# A nanobody against yeast COP9 signalosome subunit 9

The target was subunit 9 of the Saccharomyces COP9 signalosome, or possibly one domain of it. Its binding site consisted of a short strand flanked by helices and loops, and the binder was a 124-residue nanobody (VHH).

Target sequence: MVMREETIKSLEDPYKYHYKEEWLNTKDPDEQQLFEIFAFGNIKDLPENIILTSLMRSKLEKLTLVTLSEIYNELSYELIKEECQIEDDGIIESHLIQLQNIFKAEMDSVSKSMKFSRRFDCRDVYCHEKELTIIKNPRVTKEYLVQNLRSWETKLKQNILE

Starting binder: ELQLVESGGGLVQAGGSLTVSCAASGRTISTYTMGWSRQAPGKERELVAGILSDGRTAYADSVKGRFTISRDNAKNTLYLQMNSLKPEDTAMYYCAAETSGPSNVIRLRDFDYWGQGTQVTVSG

Predicted complex (target, then binder):
């Protein structure tokens, strides 16, 4: 199989973080799998029969970090290393620099952690447009966001009225 | 007709090193995407490492930092240097090649040519 040059450029694009449109529109099953992972998935969602070259791998590491930023207000370097399957603190810091258009974060080299201060963008949200073929447990979904909003609504009602 | 023959397997102590080789004949390997896969008893074959025709490499997470794939076009030979070996690295190691154009993704099912394999056993 030969991957289209257009697809390679998209998956390696340092400024592209949304892949749902490609996922919905591509007709090639192998490209569809990659777009599914890059839209909604993380490093740990890569199947064992696929390996990525360094540029695509690095992009998926950054996408994974964006997902983590949507779940946690503060991240330890240890959690980032585990979820992204990387071993070097310098790689984490390089990724954060390259993600400046997505979020603003403050690194603490002493505590080996980071906190998010602003968000400018996020990843695609899985809304059941098509059945997922690779990802078994997508993390930031429509259901996840609805549950978080309902939880916040409940806390607001309790704190304001009572 | 491209033919691939692996060699260099054997018994190695945990923590040790071993290099396996894949001699190619019939065609030059310089324009192929090449790779190594492995299969342990009772398990499915898994992709270990790959090298594109332009020299870029890719590795499975389980071997990243320990294994190095390389190619010598003058000798028409593919290598896998394995360091810090673990008992779970015990497997039959297969050399593989595909004629497809360059791709940034290496898939096990895309390989057209396979060797017979060489056994690597890690004790201890």
């Amino acid at each position: 199989m030969v991957m289209r040059e257009e697809t390679i450029k998209s998956l390696e694009d340092p400024y592209k973080y949304h892949y749902k449109e490609e996922w919905l529109n591509t007709k090639d099953p192998d490209e569809q799998q990659l777009f599914e992972i890059f839209a909604f998935g993380n490093i740990k969602d890569l199947p064992e029969n696929i390996i990525l070259t360094s540029l695509m791998r690095s992009k998926l590491e950054k996408l994974t970090l964006v997902t983590l930023s949507e779940i946690y207000n503060e991240l330890s370097y240890e959690l980032i290393k585990e979820e992204c399957q990387i071993e070097d603190d310098g790689i984490i810091e390089s990724h954060l620099i390259q993600l400046q258009n997505i979020f603003k974060a403050e690194m603490d080299s002493v505590s080996k952690s980071m906190k998010f201060s602003r968000r400018f963008d996020c990843r695609d949200v899985y809304c059941h447009e098509k059945e997922l073929t690779i990802i078994k447990n997508p993390r930031v979904t429509k259901e996840y966001l609805v549950q978080n909003l309902r939880s916040w609504e409940t806390k607001l009602k309790q704190n304001i009225l009572e | 007709e491209l033919q691939l023959v692996e060699s260099g397997g054997g018994l190695v102590q945990a923590g040790g090193s071993l290099t396996v080789s894949c001699a190619a004949s019939g065609r030059t390997i310089s324009t192929y995407t090449m790779g190594w896969s492995r299969q342990a008893p009772g398990k499915e074959r898994e992709l270990v490492a790959g090298i594109l025709s332009d020299g870029r490499t890719a590795y499975a997470d389980s071997v990243k930092g320990r294994f190095t794939i390389s190619r010598d076009n003058a000798k028409n030979t593919l290598y896998l240097q394995m360091n810090s070996l673990k008992p779970e690295d015990t497997a039959m190691y297969y050399c593989a090649a595909e004629t497809s154009g360059p791709s940034n993704v290496i898939r096990l099912r895309d390989f057209d040519y396979w060797g017979q394999g060489t056994q690597v056993t890690v004790s201890g």

Residues are numbered sequentially along each chain, without an antibody numbering scheme. At the start, the binder's CDR3 ran alongside the target strand, with binder N104, I106 and L108 making backbone hydrogen bonds to target T53, I51 and N49, respectively. All structures and outcomes here are model predictions, and none was tested experimentally. Each mutant was compared with the parent, meaning the best design up to that point.

## CDR3 along the target strand

With R107F, the binder was predicted to grip the target better. The arginine had lain against target D30 and I50, hydrogen bonding to Q33 and the D30 backbone. Phenylalanine gave up those bonds, kept both neighbours and also reached target L34, suggesting that this patch rewards nonpolar contact. Binder L47 also gained a backbone hydrogen bond with target E48. The edit was kept.

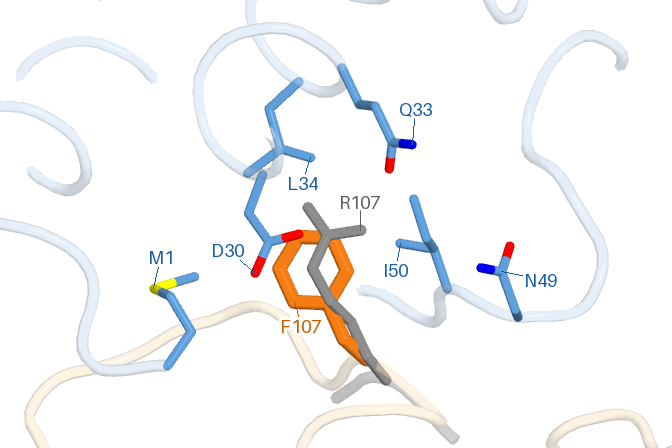
Binder edit R107F, with the old side chain in gray, the new one in orange, and target M1, D30, Q33, L34, N49 and I50 in blue. Dashes in these pictures mark polar contacts in a single prediction; the text goes by what most predictions agree on, which may be fewer bonds.

Against the parent, N104G likely won on binding. Asparagine had touched target I8, E12, T53 and M56 and hydrogen bonded to E12. Glycine retained only the backbone's bonds to target T53, while binder S103 settled against target I8. Removing the side chain may have let the loop sit more comfortably along the strand. This mutant became the parent.

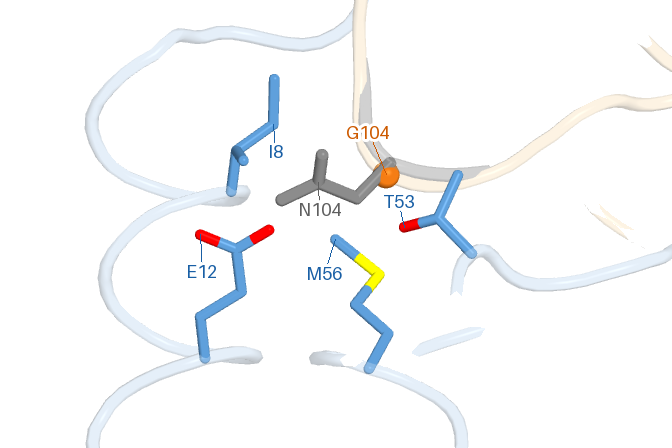
N104G beside target I8, E12, T53 and M56.

The L108N mutant engaged the target far less strongly than the parent in the model, and was dropped. Both residues touched target N49 and shared a backbone hydrogen bond with it, but binder L47 lost contact with target N49 and I50. The leucine may have supported this nearby framework surface in a way that polar asparagine could not.

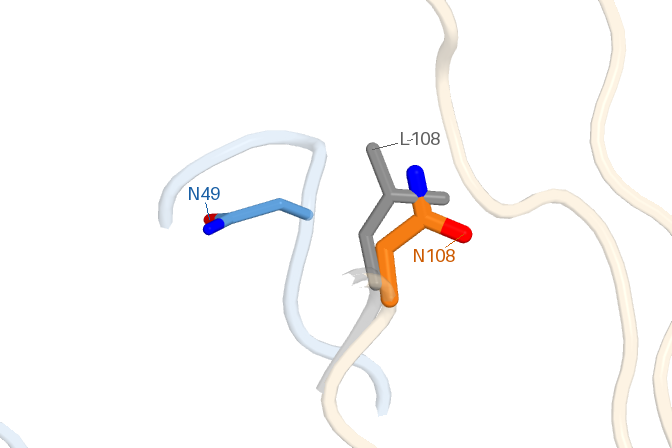
L108N beside target N49.

Given F107H, the binder was expected to bind far worse. Histidine stayed on target I50 but exchanged D30 and L34 for M1 and N49, and binder L47 and L108 lost their packing against target N49. A smaller, more polar ring probably suited the hydrophobic patch poorly, despite new contacts between binder D110 and target M1. F107 stayed.

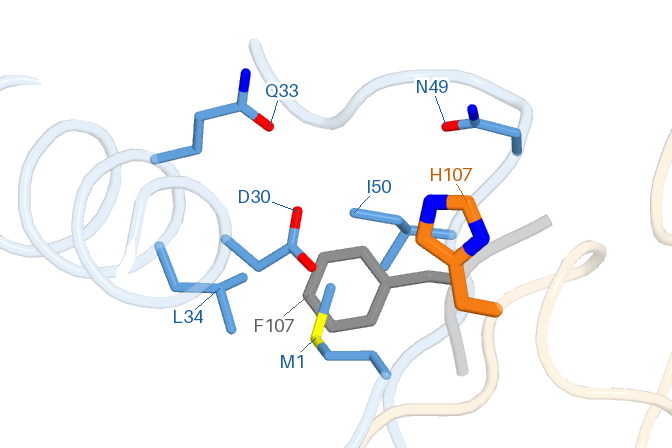
F107H among target M1, D30, Q33, L34, N49 and I50.

F107N was evaluated next, and its predicted binding was weaker than the parent's. Asparagine kept target I50 and hydrogen bonded to N49, but no longer reached D30 or L34. The polar bond apparently could not replace the ring's coverage, and the edit was discarded.

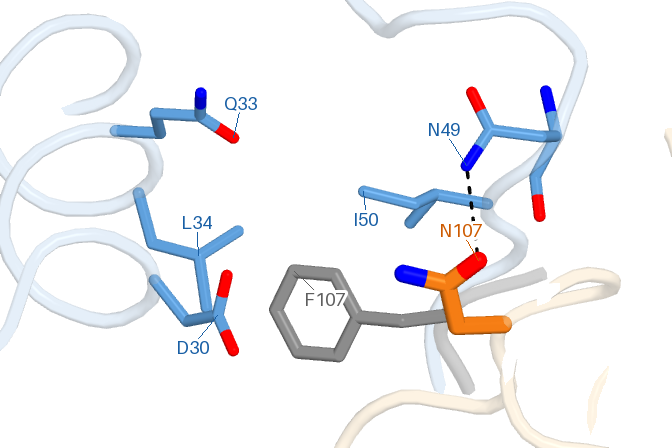
F107N among target D30, Q33, L34, N49 and I50.

Introducing V105Y greatly weakened modelled binding. Valine had nestled among target M3, L34 and L52, whereas tyrosine touched L34 and M56. The long ring was probably too large for a hydrophobic recess that suited a compact side chain, so valine remained.

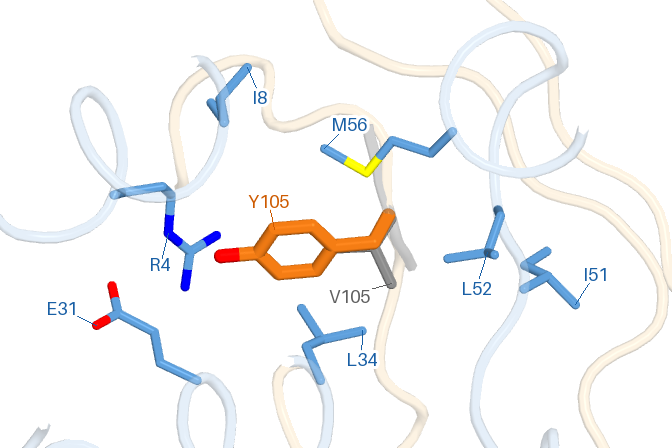
V105Y with target R4, I8, E31, L34, I51, L52 and M56.

## The start of CDR3 and its strand-pairing segment

With E98Y, the binder's computed grip improved. Neither residue held a steady target contact. Elsewhere, binder F107 picked up target M3 and binder S103 left target I8. These shifts did not clearly explain the gain, though removing a charge or altering the loop's shape could have helped. Y98 was carried forward.

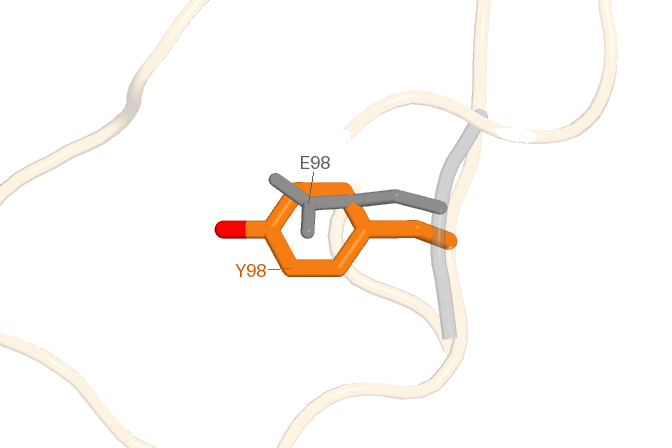
E98Y, with no target residue near enough to be drawn.

G101S likely tied with the parent on binding. Neither glycine nor serine contacted the target consistently, and although binder S103 returned to target I8, no evident benefit followed. The parent kept G101.

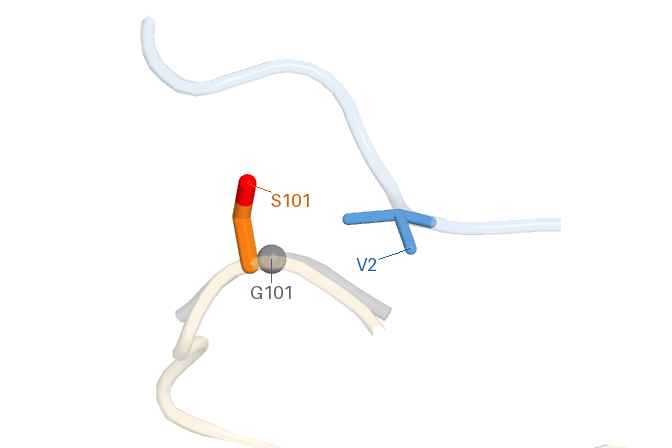
G101S beside target V2.

The G104L mutant was predicted to engage the target far less strongly than the parent. Glycine had bonded to target T53 through its backbone, but the mutant could not be placed reliably, leaving its contacts unknown. Crowding beside the strand was a plausible cause, and the edit was rejected.

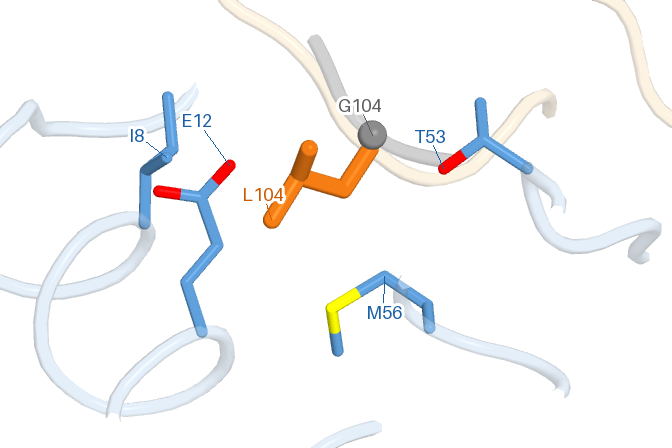
G104L with target I8, E12, T53 and M56.

Given S100Q, the binder was expected to bind better. Position 100 had no lasting target contact before or after, but binder S103 gained a hydrogen bond to target E5. Glutamine may therefore have acted indirectly, by adjusting the loop. The edit joined the parent.

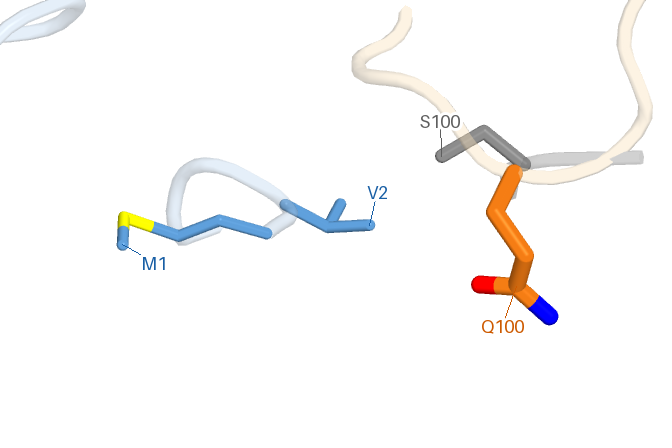
S100Q beside target M1 and V2.

When G104I was evaluated, computed binding fell far below the parent's. No dependable arrangement of the complex emerged to compare with glycine's bonds to target T53. Isoleucine branches next to the backbone and, like leucine, may have obstructed the strand pairing. Glycine was retained.

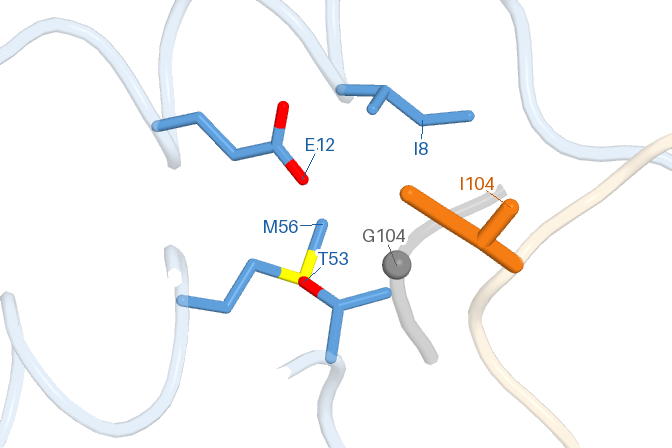
G104I with target I8, E12, T53 and M56.

Introducing L108Y sharply weakened predicted binding. Leucine had rested against target N49 and paired with its backbone, while the tyrosine mutant's placement was too uncertain to read. Together with L108N, this suggested that both size and hydrophobicity mattered here. L108 stayed.

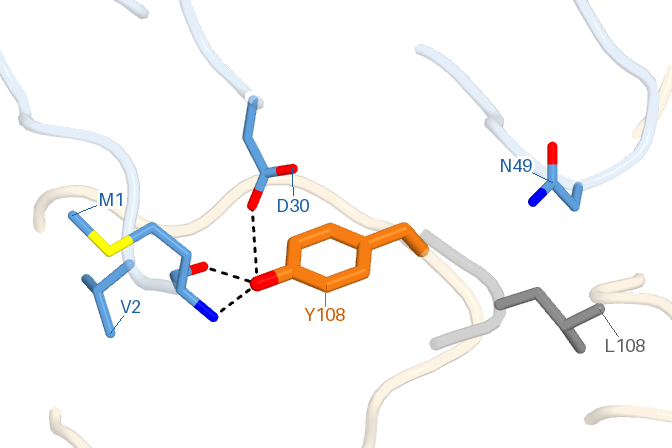
L108Y with target M1, V2, D30 and N49.

With F107K, the modelled grip was far worse. Lysine formed a salt bridge with target D30 and still touched I50, but lost M3 and L34. Binder L47 also lost contacts with target E48 and N49, as did binder K64 with target Q85. Charge pairing seemed a poor substitute for the nonpolar ring, so the parent was unchanged.

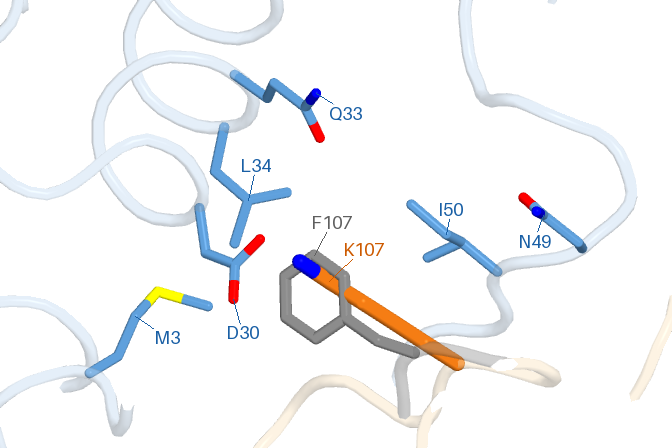
F107K among target M3, D30, Q33, L34, N49 and I50.

Against the parent, I106W likely lost by a wide margin and was set aside. Isoleucine had lain against target I51 while their backbones hydrogen bonded. The mutant gave no trustworthy bound structure, but tryptophan's bulk may have disrupted the middle of the pairing.

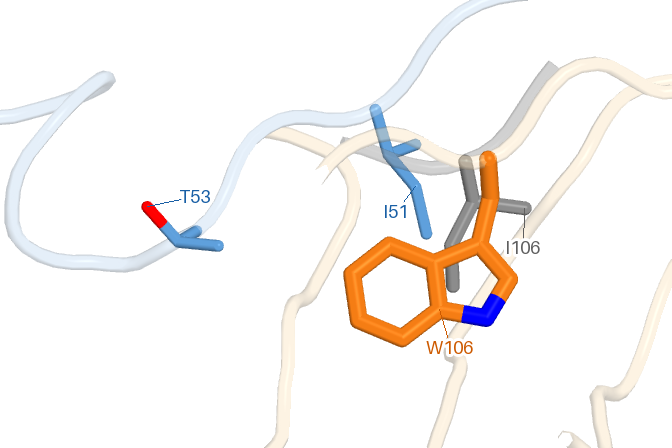
I106W beside target I51 and T53.

The G104N mutant, which restored the starting residue, engaged the target less strongly than the parent in the model. Asparagine preserved the bonds to target T53, touched E12 and M56, and hydrogen bonded to E12 and the I8 backbone. These added contacts did not explain the loss, and glycine's small size or backbone freedom may have mattered more. G104 remained.

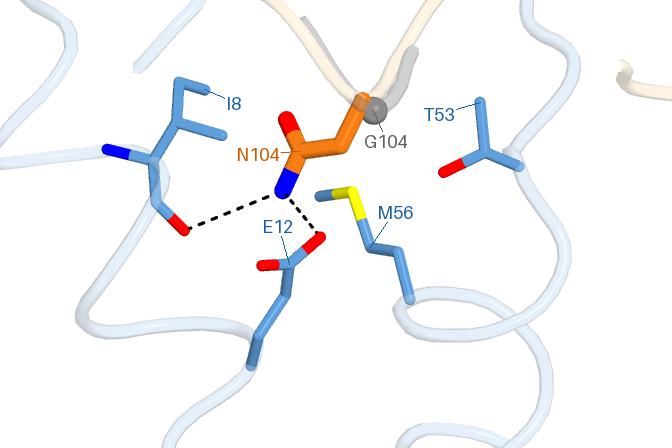
G104N with target I8, E12, T53 and M56.

## CDR3 beside target D30

Given R109H, the binder was predicted to bind better. Arginine's salt bridge with target D30 became a hydrogen bond from histidine, with no other contact changes. That exchange alone did not account for the gain, although a shorter, less flexible side chain may cost less to hold in place. H109 was adopted.

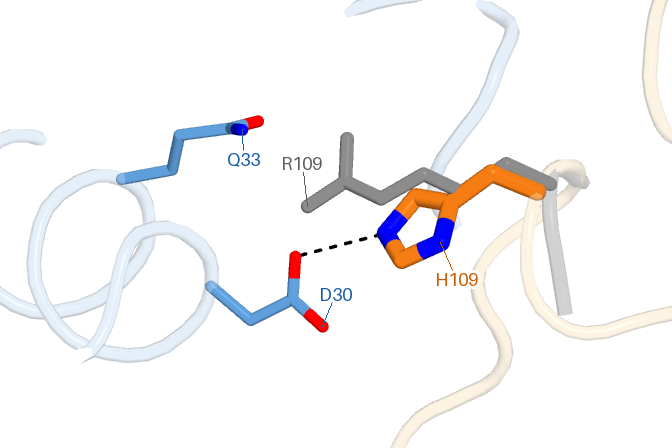
R109H beside target D30 and Q33.

## CDR2 against the target strand

On evaluation, Y59R was computed to bind about as strongly as the parent. Both side chains only grazed target I51 and L52, which may explain why the change in chemistry mattered so little. The edit was not carried forward.

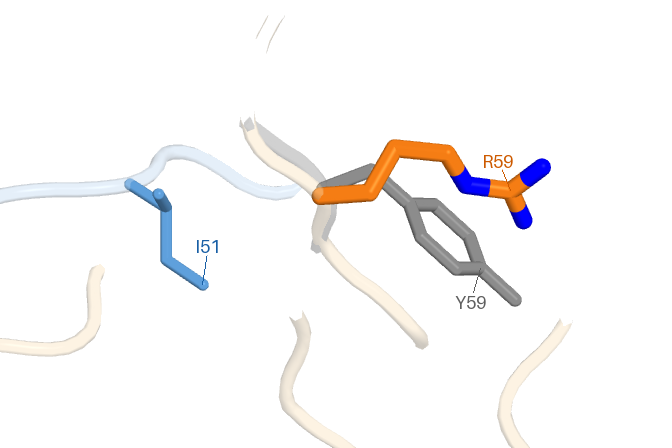
Y59R beside target I51.

Introducing A58Y greatly weakened expected binding. Alanine had fitted against target I51, L52 and T53, and tyrosine lost L52. Binder D61 also left target Q85, while binder K64 lost its salt bridge to target E61 and its hydrogen bond to the Q85 backbone. The ring probably wedged this side of the interface apart, and alanine was kept.

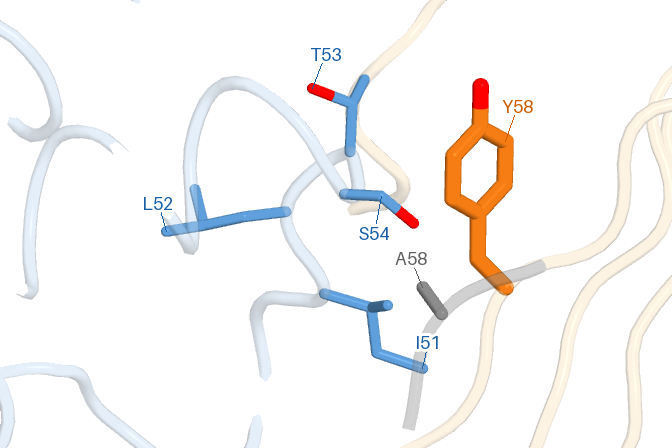
A58Y with target I51, L52, T53 and S54.

## The interface as a whole

The best design in the series combined E98Y, S100Q, N104G, R107F and R109H. It was predicted to bind far better than the start, with a confidently modelled interface.

Final binder: ELQLVESGGGLVQAGGSLTVSCAASGRTISTYTMGWSRQAPGKERELVAGILSDGRTAYADSVKGRFTISRDNAKNTLYLQMNSLKPEDTAMYYCAAYTQGPSGVIFLHDFDYWGQGTQVTVSG

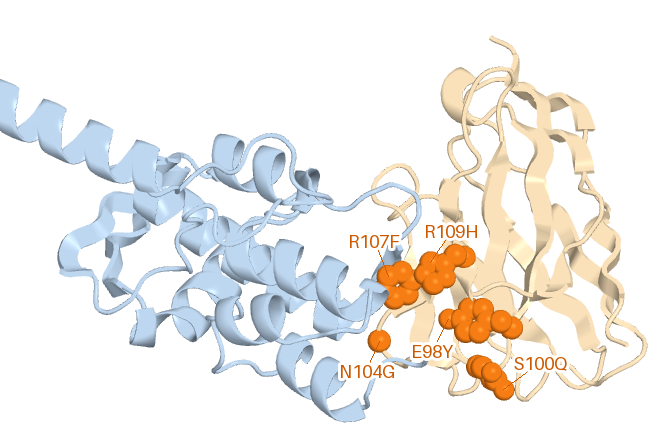
The final complex, with the target in pale blue, the binder in pale orange and the side chains that differ from the start as orange spheres.

The predictions favored a CDR3 whose backbone pairs with target N49, I51 and T53. On the binder, that meant glycine at 104 and modest aliphatic side chains at V105, I106 and L108. Phenylalanine at 107 covered target M3, D30, L34 and I50 and outranked every polar or charged alternative tried. Histidine was preferred to arginine at binder 109, facing target D30, while binder Y98 and Q100 appeared to help indirectly.

Outside CDR3, the favored design kept a small residue at binder 58 against the strand. Binder L47 lay over target N49 to I51, and binder D61 and K64 formed salt bridges with target R57 and E61, although these framework positions were never varied. The predictions argued against large aromatics at binder 58, 105, 106 and 108, branched hydrophobic side chains at 104, and trading nonpolar side chains for polar ones at 107 or 108.